# Fitting a minibinder to the helices of FluC

A membrane protein offers a binder an awkward mix of chemistry. This site on FluC, a fluoride-specific ion channel from Gammaproteobacteria, combines greasy side chains with hydroxyl groups, glycine backbone and a neighboring arginine and aspartate. A binder has to cover the nonpolar surface while finding partners for the polar groups it buries.

The target sequence: MSHLVTLAVALGSMLGTLLRYSIDLGLASALPAFLPWGTLGVNVVGSLLIGWLASAHFPAGHWMNRVAWRQFLVTGFCGGFTTFSLFSLQTFTLIEDGHWVRAGSNTALTLGLMMGAVTAGYLVAQRRNKKQQGI

The starting binder, a 63-residue design with two helices: PHPHILLALVQGIVVFLVAEELEEEAEEDGEHDEEDEVERYAVAVEVANFVTALLEHRIRRNQ

Predicted structure:
């Protein structure tokens, strides 16, 4: 049992959640209430980062290859920063209140932008990997 | 307590407790595969995300 990795994931998740909530509060005050723009934004940005981290390669011995650090960033931080549960609850609430157009828009934009963002992150990391290996 | 601090603490506590419980169950079943370990941490984070989503929803309804 590795308590260090467990603690790293917990701490990363705490930081991700804290930043997500802060961004959500900021965007809620800055943008029209048509959609939960905060949750959409953090999910898209988090998907970009996850895509990049999933594809990026580093030389042997690089600190980014350490198990505890990658669990902290990928599982912990990105996991806590992105939230399918809150997205689902918000979409359901829109449906429950009779706002089917807003619910459909939230779903379509979230899924489309997240898939695009993770793909973009993956491709950017692949281009970085080729440059490093080509040197 | 401050909502952002409460959410962060709940998230961290739930992740830690769930991950420790899942690791204990995996040891009893003799599971030591690294892929299974990563999956257990991901499950812990998803459980914590669910809890914080409910709490956050409650906080916003009261505001």
């Amino acid at each position: 049992m590795s308590h260090l990795v467990t603690l790293a994931v917990a701490l990363g998740s705490m930081l991700g959640t804290l930043l997500r909530y802060s961004i959500d509060l900021g965007l809620a005050s800055a943008l029209p209430a048509f959609l939960p723009w905060g949750t959409l934004g953090v999910n898209v940005v988090g998907s970009l980062l996850i895509g990049w981290l999933a594809s990026a390669h580093f030389p042997a011995g690089h600190w980014m290859n350490r198990v505890a650090w990658r669990q902290f960033l990928v599982t912990g931080f990105c996991g806590g920063f992105t939230t399918f549960s809150l997205f689902s609850l918000q979409t359901f609430t829109l449906i429950e209140d009779g706002h089917w157009v807003r619910a459909g828009s939230n779903t379509a934009l979230t899924l489309g932008l997240m898939m695009g963002a993770v793909t973009a992150g993956y491709l950017v990391a692949q281009r970085r990997n080729k440059k490093q290996q080509g040197i | 307590p401050h909502p952002h601090i409460l959410l962060a603490l709940v998230q961290g506590i739930v992740v830690f407790l769930v991950a420790e419980e899942l690791e204990e169950e995996a040891e009893e079943d003799g599971e030591h595969d690294e892929e299974d370990e990563v999956e257990r941490y991901a499950v812990a984070v998803e459980v914590a995300n669910f809890v914080t989503a409910l709490l956050e929803h409650r906080i916003r309804r009261n505001q």

Every structure and binding effect described here is computed, and none is measured. Each candidate is compared with the parent sequence, meaning the best design up to that point.

## The target's N-terminal helix and its charged patch

P3H/Y41D, placed in the parent sequence, leaves predicted binding about where it was. Binder Tyr41 lies against target Val5, Thr6 and Val9 and hydrogen-bonds to Thr6, whereas Asp41 keeps only Val9. Binder position 3 also lets go of target Tyr21. New packing elsewhere may compensate, and neither substitution is kept.

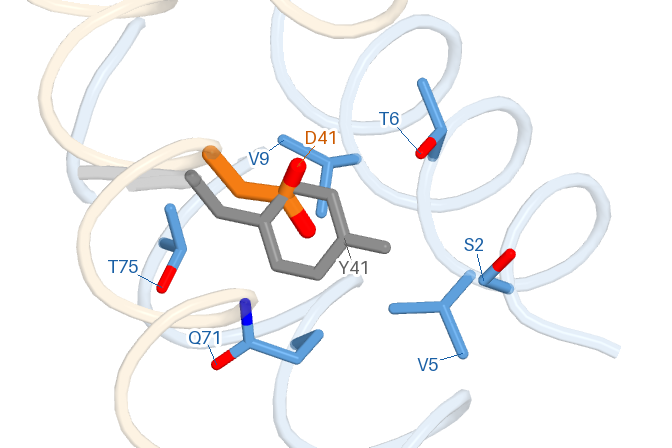
Y41D near target Val5, Thr6 and Val9, with the old side chain gray, the new one orange and target residues blue. In every panel, a dashed line is a polar contact in that particular model; only those that persist from model to model count as bonds in the text.

In the F16I/E56Q variant, the modelled interaction is greatly strengthened. Binder Glu56 forms a salt bridge with target Arg20 but sits close to the like charge of Asp24. Neutral Gln56 hydrogen-bonds to both, plausibly removing that repulsion. Meanwhile, binder position 16 trades target Thr6 for Ala10. Either change could contribute, and the pair becomes the parent sequence.

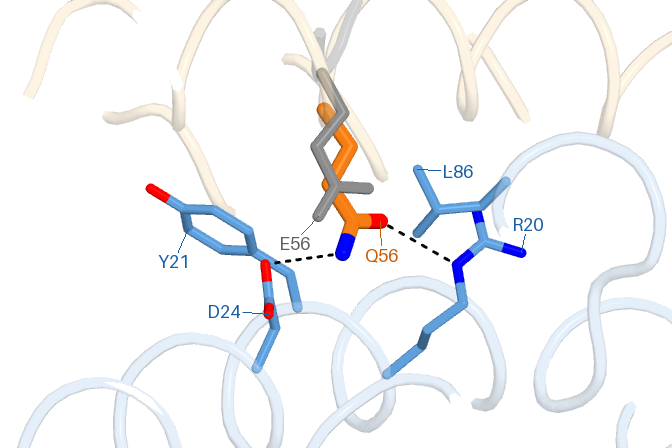
E56Q beside target Arg20, Tyr21, Asp24 and Leu86.

## The middle and end of the binder's second helix

V45L/Q63Y is predicted to strongly disfavor binding, and no reliable pose emerges. In the parent sequence, binder Val45 rests on target Thr75 and Gly79, while binder Gln63 hydrogen-bonds to target Tyr21. Leucine may be too large so near the target backbone, though the terminal change could also matter.

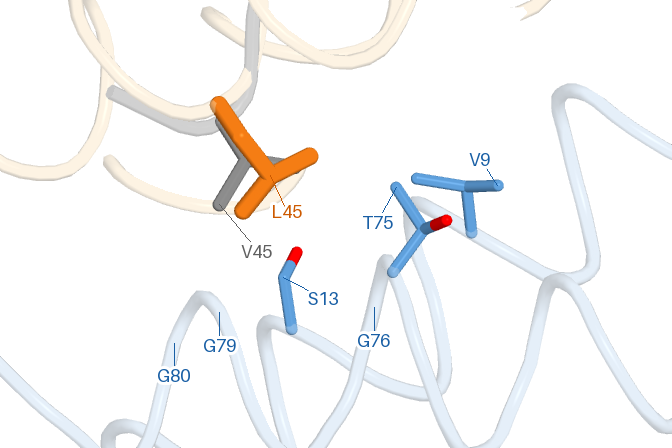
V45L near target Thr75, Gly79 and Gly80.

Introduced into the parent sequence, I16F/R60F produces a loss in predicted binding. Binder Phe60 still covers target Tyr21, Asp24 and Leu25, but cannot make arginine's salt bridge to Asp24. Binder Phe16 swings back from target Ala10 to Thr6. The missing charge pair is a plausible cost, but it is not tested alone.

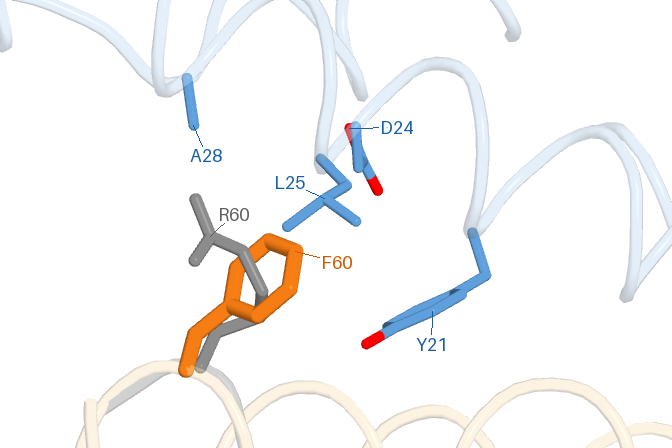
R60F against target Tyr21, Asp24 and Leu25.

## The binder's ends and target Tyr21

For the H2P/H4A variant, we'd expect stronger binding than the parent sequence's. Binder position 2 makes no lasting contact either way. Binder Ala4 keeps target Tyr21 but gives up histidine's packing on Leu18 and hydrogen bond to Ser22. The contacts do not readily explain the gain, although alanine generally suits a helix. Both substitutions carry forward.

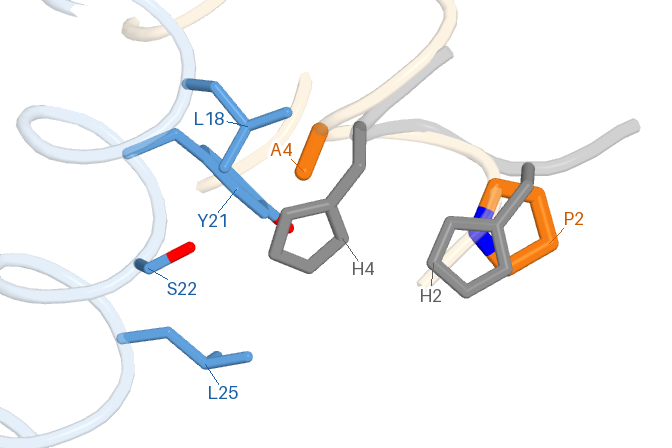
H4A and H2P, with target Leu18, Tyr21 and Ser22.

L7M/A19P is a large predicted loss for binding. Binder Met7 adds target Thr17 to leucine's contact with Tyr21, while Pro19 loses alanine's faint touch on target Thr6. Proline inside a helix removes a backbone hydrogen bond, making it the likelier culprit.

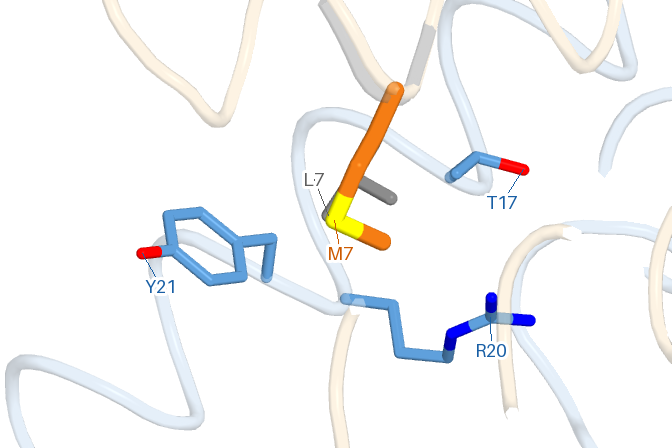
L7M beside target Thr17, Arg20 and Tyr21.

L7I/Q63W shifts computed binding unfavorably. Binder Ile7 still meets target Tyr21, but Trp63 loses glutamine's hydrogen bond to that residue and finds no stable replacement. Binder Gln56 also loses its bond to target Asp24, suggesting that this end of the interface loosens.

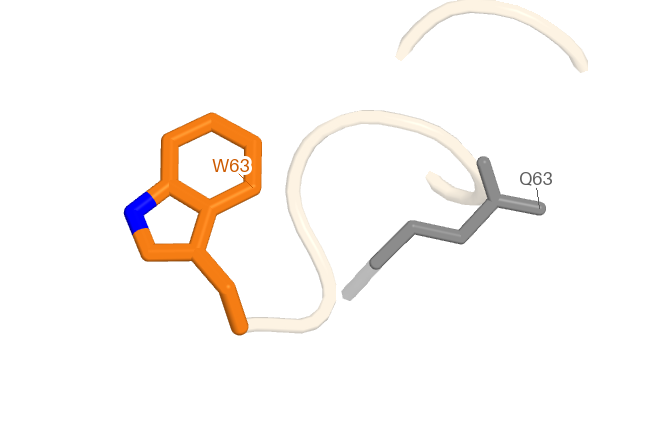
Q63W, with the old binder laid onto the new pose and no target residue close enough to draw.

## The target surface from Thr75 to Leu89

In the V45A/F50V variant, the predicted interaction is strengthened. Binder Ala45 only grazes target Thr75, where valine packed against Thr75 and Gly79, and position 50 brushes target Ser85 before and after. Binder Asn49, however, gains hydrogen bonds to target Thr83 and the backbone of Thr82. Smaller side chains may let the helix settle closer. This is the new parent sequence.

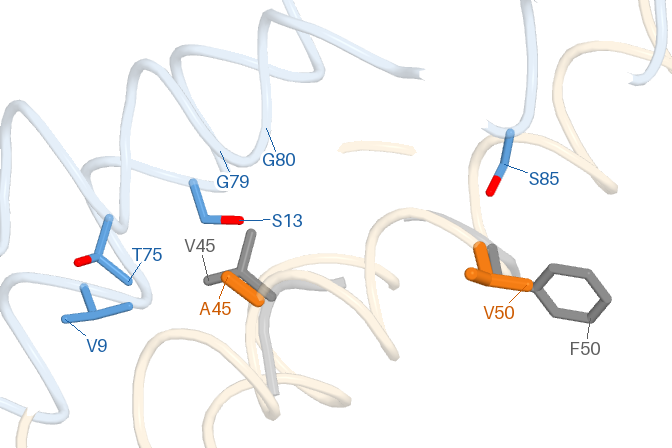
V45A and F50V near target Thr75, Gly79 and Ser85.

A53W/R61T strongly disfavors binding in the model, leaving no trustworthy pose. Binder Ala53 nestles against target Ser85 and Leu86, whereas binder Arg61 scarcely reaches target Thr93 and Asp97. Crowding by tryptophan seems the more probable cause.

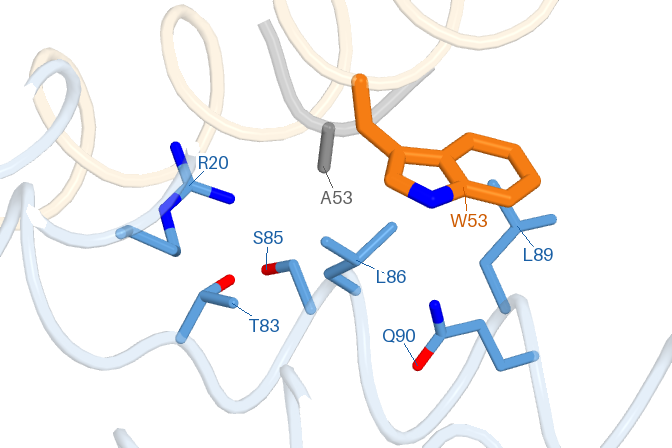
A53W among target Thr83, Ser85, Leu86 and Leu89.

## Along the target's N-terminal helix

E23D/Y41D produces essentially no net change in predicted binding. Binder Asp23 drops glutamate's contact with target Met1. Binder Asp41 keeps a hydrogen bond to target Thr6 but loses tyrosine's contacts with Ser2, Val5 and Val9. The aromatic ring again appears dispensable, and the parent sequence stays.

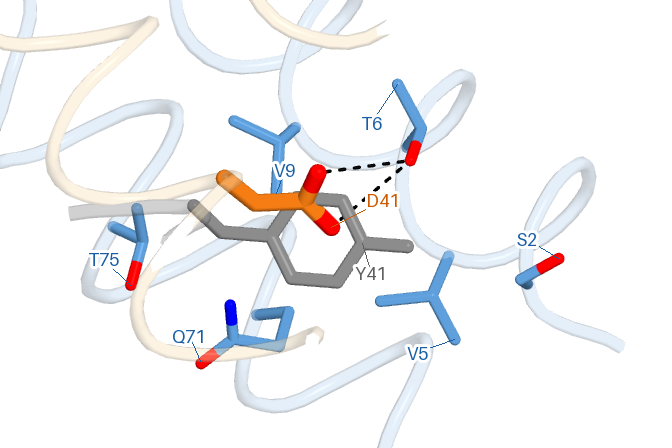
Y41D near target Ser2, Val5, Thr6 and Val9.

For G12F/L54V, we'd expect binding on par with the parent sequence's. Binder Gly12 hardly meets the target, while Phe12 spreads over target Leu7, Ala10, Leu11 and Met14. Binder Val54 largely withdraws from target Leu89. The effects may cancel, or both may be small, and neither substitution is kept.

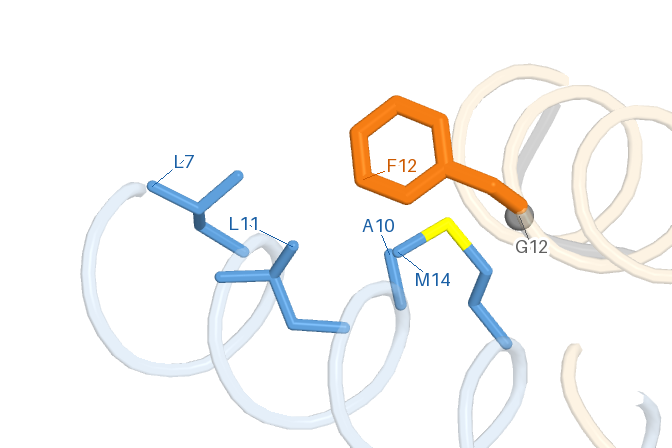
G12F against target Leu7, Ala10, Leu11 and Met14.

## Where both binder helices meet the target

A53R/R61K is a large loss for predicted binding, with no dependable pose. Lysine preserves the charge at the binder's peripheral position 61. Arginine at 53, though, puts a long, charged side chain where alanine fits against target Ser85 and Leu86, and probably lacks room.

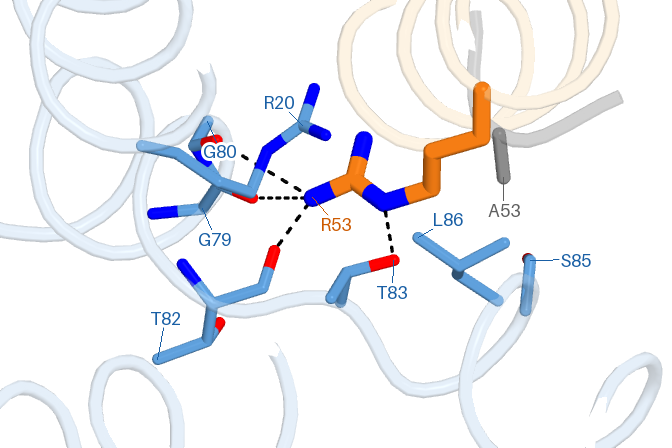
A53R near target Arg20, Ser85 and Leu86.

Placed in the parent sequence, I16F/A45V shifts predicted binding unfavorably. Binder Phe16 again exchanges target Ala10 for Thr6. Binder Val45 regains target Thr75 and Gly79, while binder Asn49 loses its bonds to target Thr82 and Thr83. That mirrors V45A/F50V and, since Val50 remains, suggests that position 45 controls how Asn49 sits.

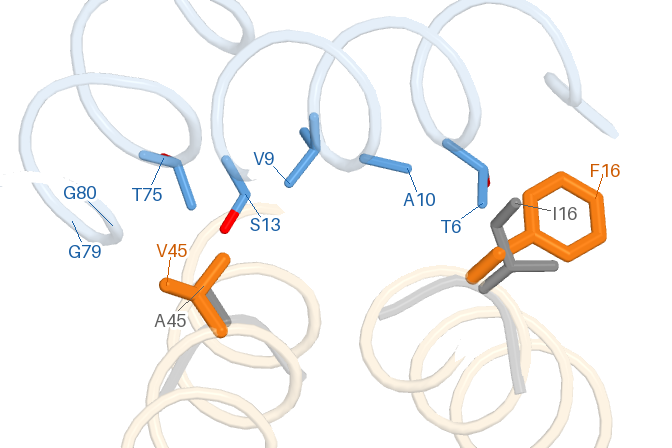
A45V and I16F, with target Thr6, Ala10, Thr75 and Gly79.

In the L7V/Q11S variant, the modelled interaction is preserved. Binder Val7 stays on target Tyr21, and binder Ser11, like glutamine, hydrogen-bonds to target Ser13 and Thr17. A short hydroxyl side chain can apparently serve these polar partners, but the parent sequence is retained.

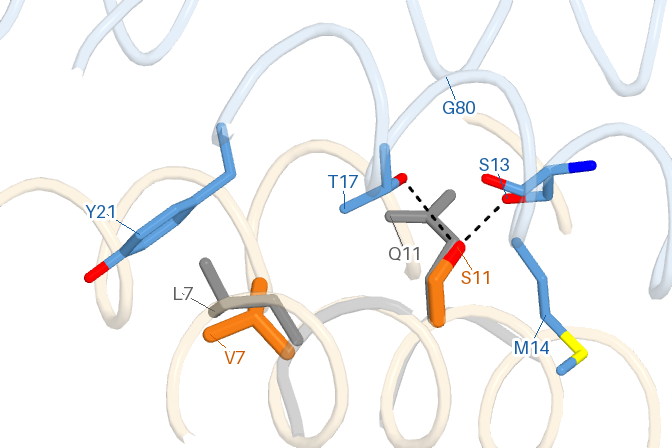
Q11S and L7V near target Ser13, Thr17 and Tyr21.

Q11N/Q56L is expected to disfavor binding heavily, and the model finds no convincing pose. Leucine cannot reproduce binder Gln56's hydrogen bonds to target Arg20 and Asp24. Asparagine might also misalign binder Gln11's bonds to target Ser13 and Thr17, though serine's tolerance argues against length alone being the problem.

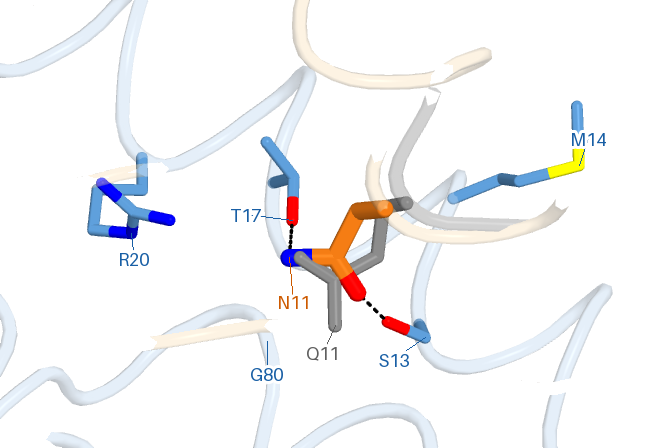
Q11N near target Ser13, Thr17 and Arg20.

## Around target Thr83

A53V/L54I produces a large loss in computed binding. Binder Val53 adds target Thr83 to alanine's contacts with Ser85 and Leu86, but binder Asn49 loses its hold on Thr83. Binder Ile54 also leaves target Leu89. As with tryptophan and arginine, extra bulk at 53 may be the trouble.

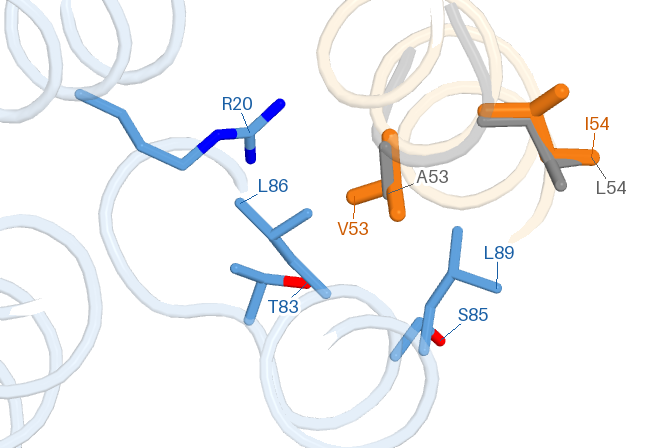
A53V and L54I beside target Thr83, Ser85, Leu86 and Leu89.

For A42L/N49R, we'd expect much weaker binding than the parent sequence's. Binder Leu42 packs against target Thr75, which alanine only skims. Binder Arg49 keeps asparagine's hydrogen bond to the backbone of target Gly79 but loses those to Thr82 and Thr83. A compact amide probably fits these clustered partners better, although Leu42 may share the blame.

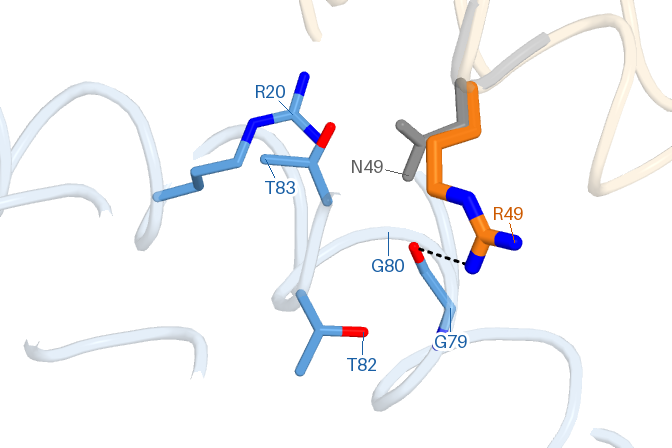
N49R near target Gly79, Thr82 and Thr83.

## The whole interface

The best design carries H2P/H4A/F16I/V45A/F50V/E56Q. It has a confidently modelled interface and is predicted to bind far better than the starting binder.

Its sequence: PPPAILLALVQGIVVILVAEELEEEAEEDGEHDEEDEVERYAVAAEVANVVTALLQHRIRRNQ

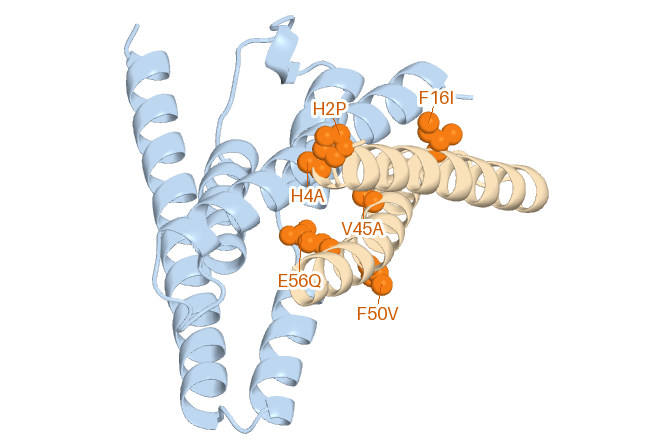
The final complex, with the target pale blue, the binder pale orange and side chains that differ from the start as orange spheres.

Because the substitutions come in pairs, preferences at single positions are inferences. The predictions favor well-placed polar groups on the binder's second helix: Asn49 for target Gly79, Thr82 and Thr83, neutral Gln56 between target Arg20 and Asp24, and Arg60 paired with Asp24. Small residues, Ala45 and Ala53, appear to leave room for that arrangement.

On the binder's first helix, they favor glutamine or serine at 11 for target Ser13 and Thr17, an aliphatic residue at 7 for target Tyr21, and isoleucine over phenylalanine at 16, by target Ala10. Binder positions 12 and 41 look more forgiving. The changes to avoid are added bulk at 45 or 53, arginine at 49, hydrophobic replacements at 56 or 60, large aromatics at 63, and proline in the middle of a helix.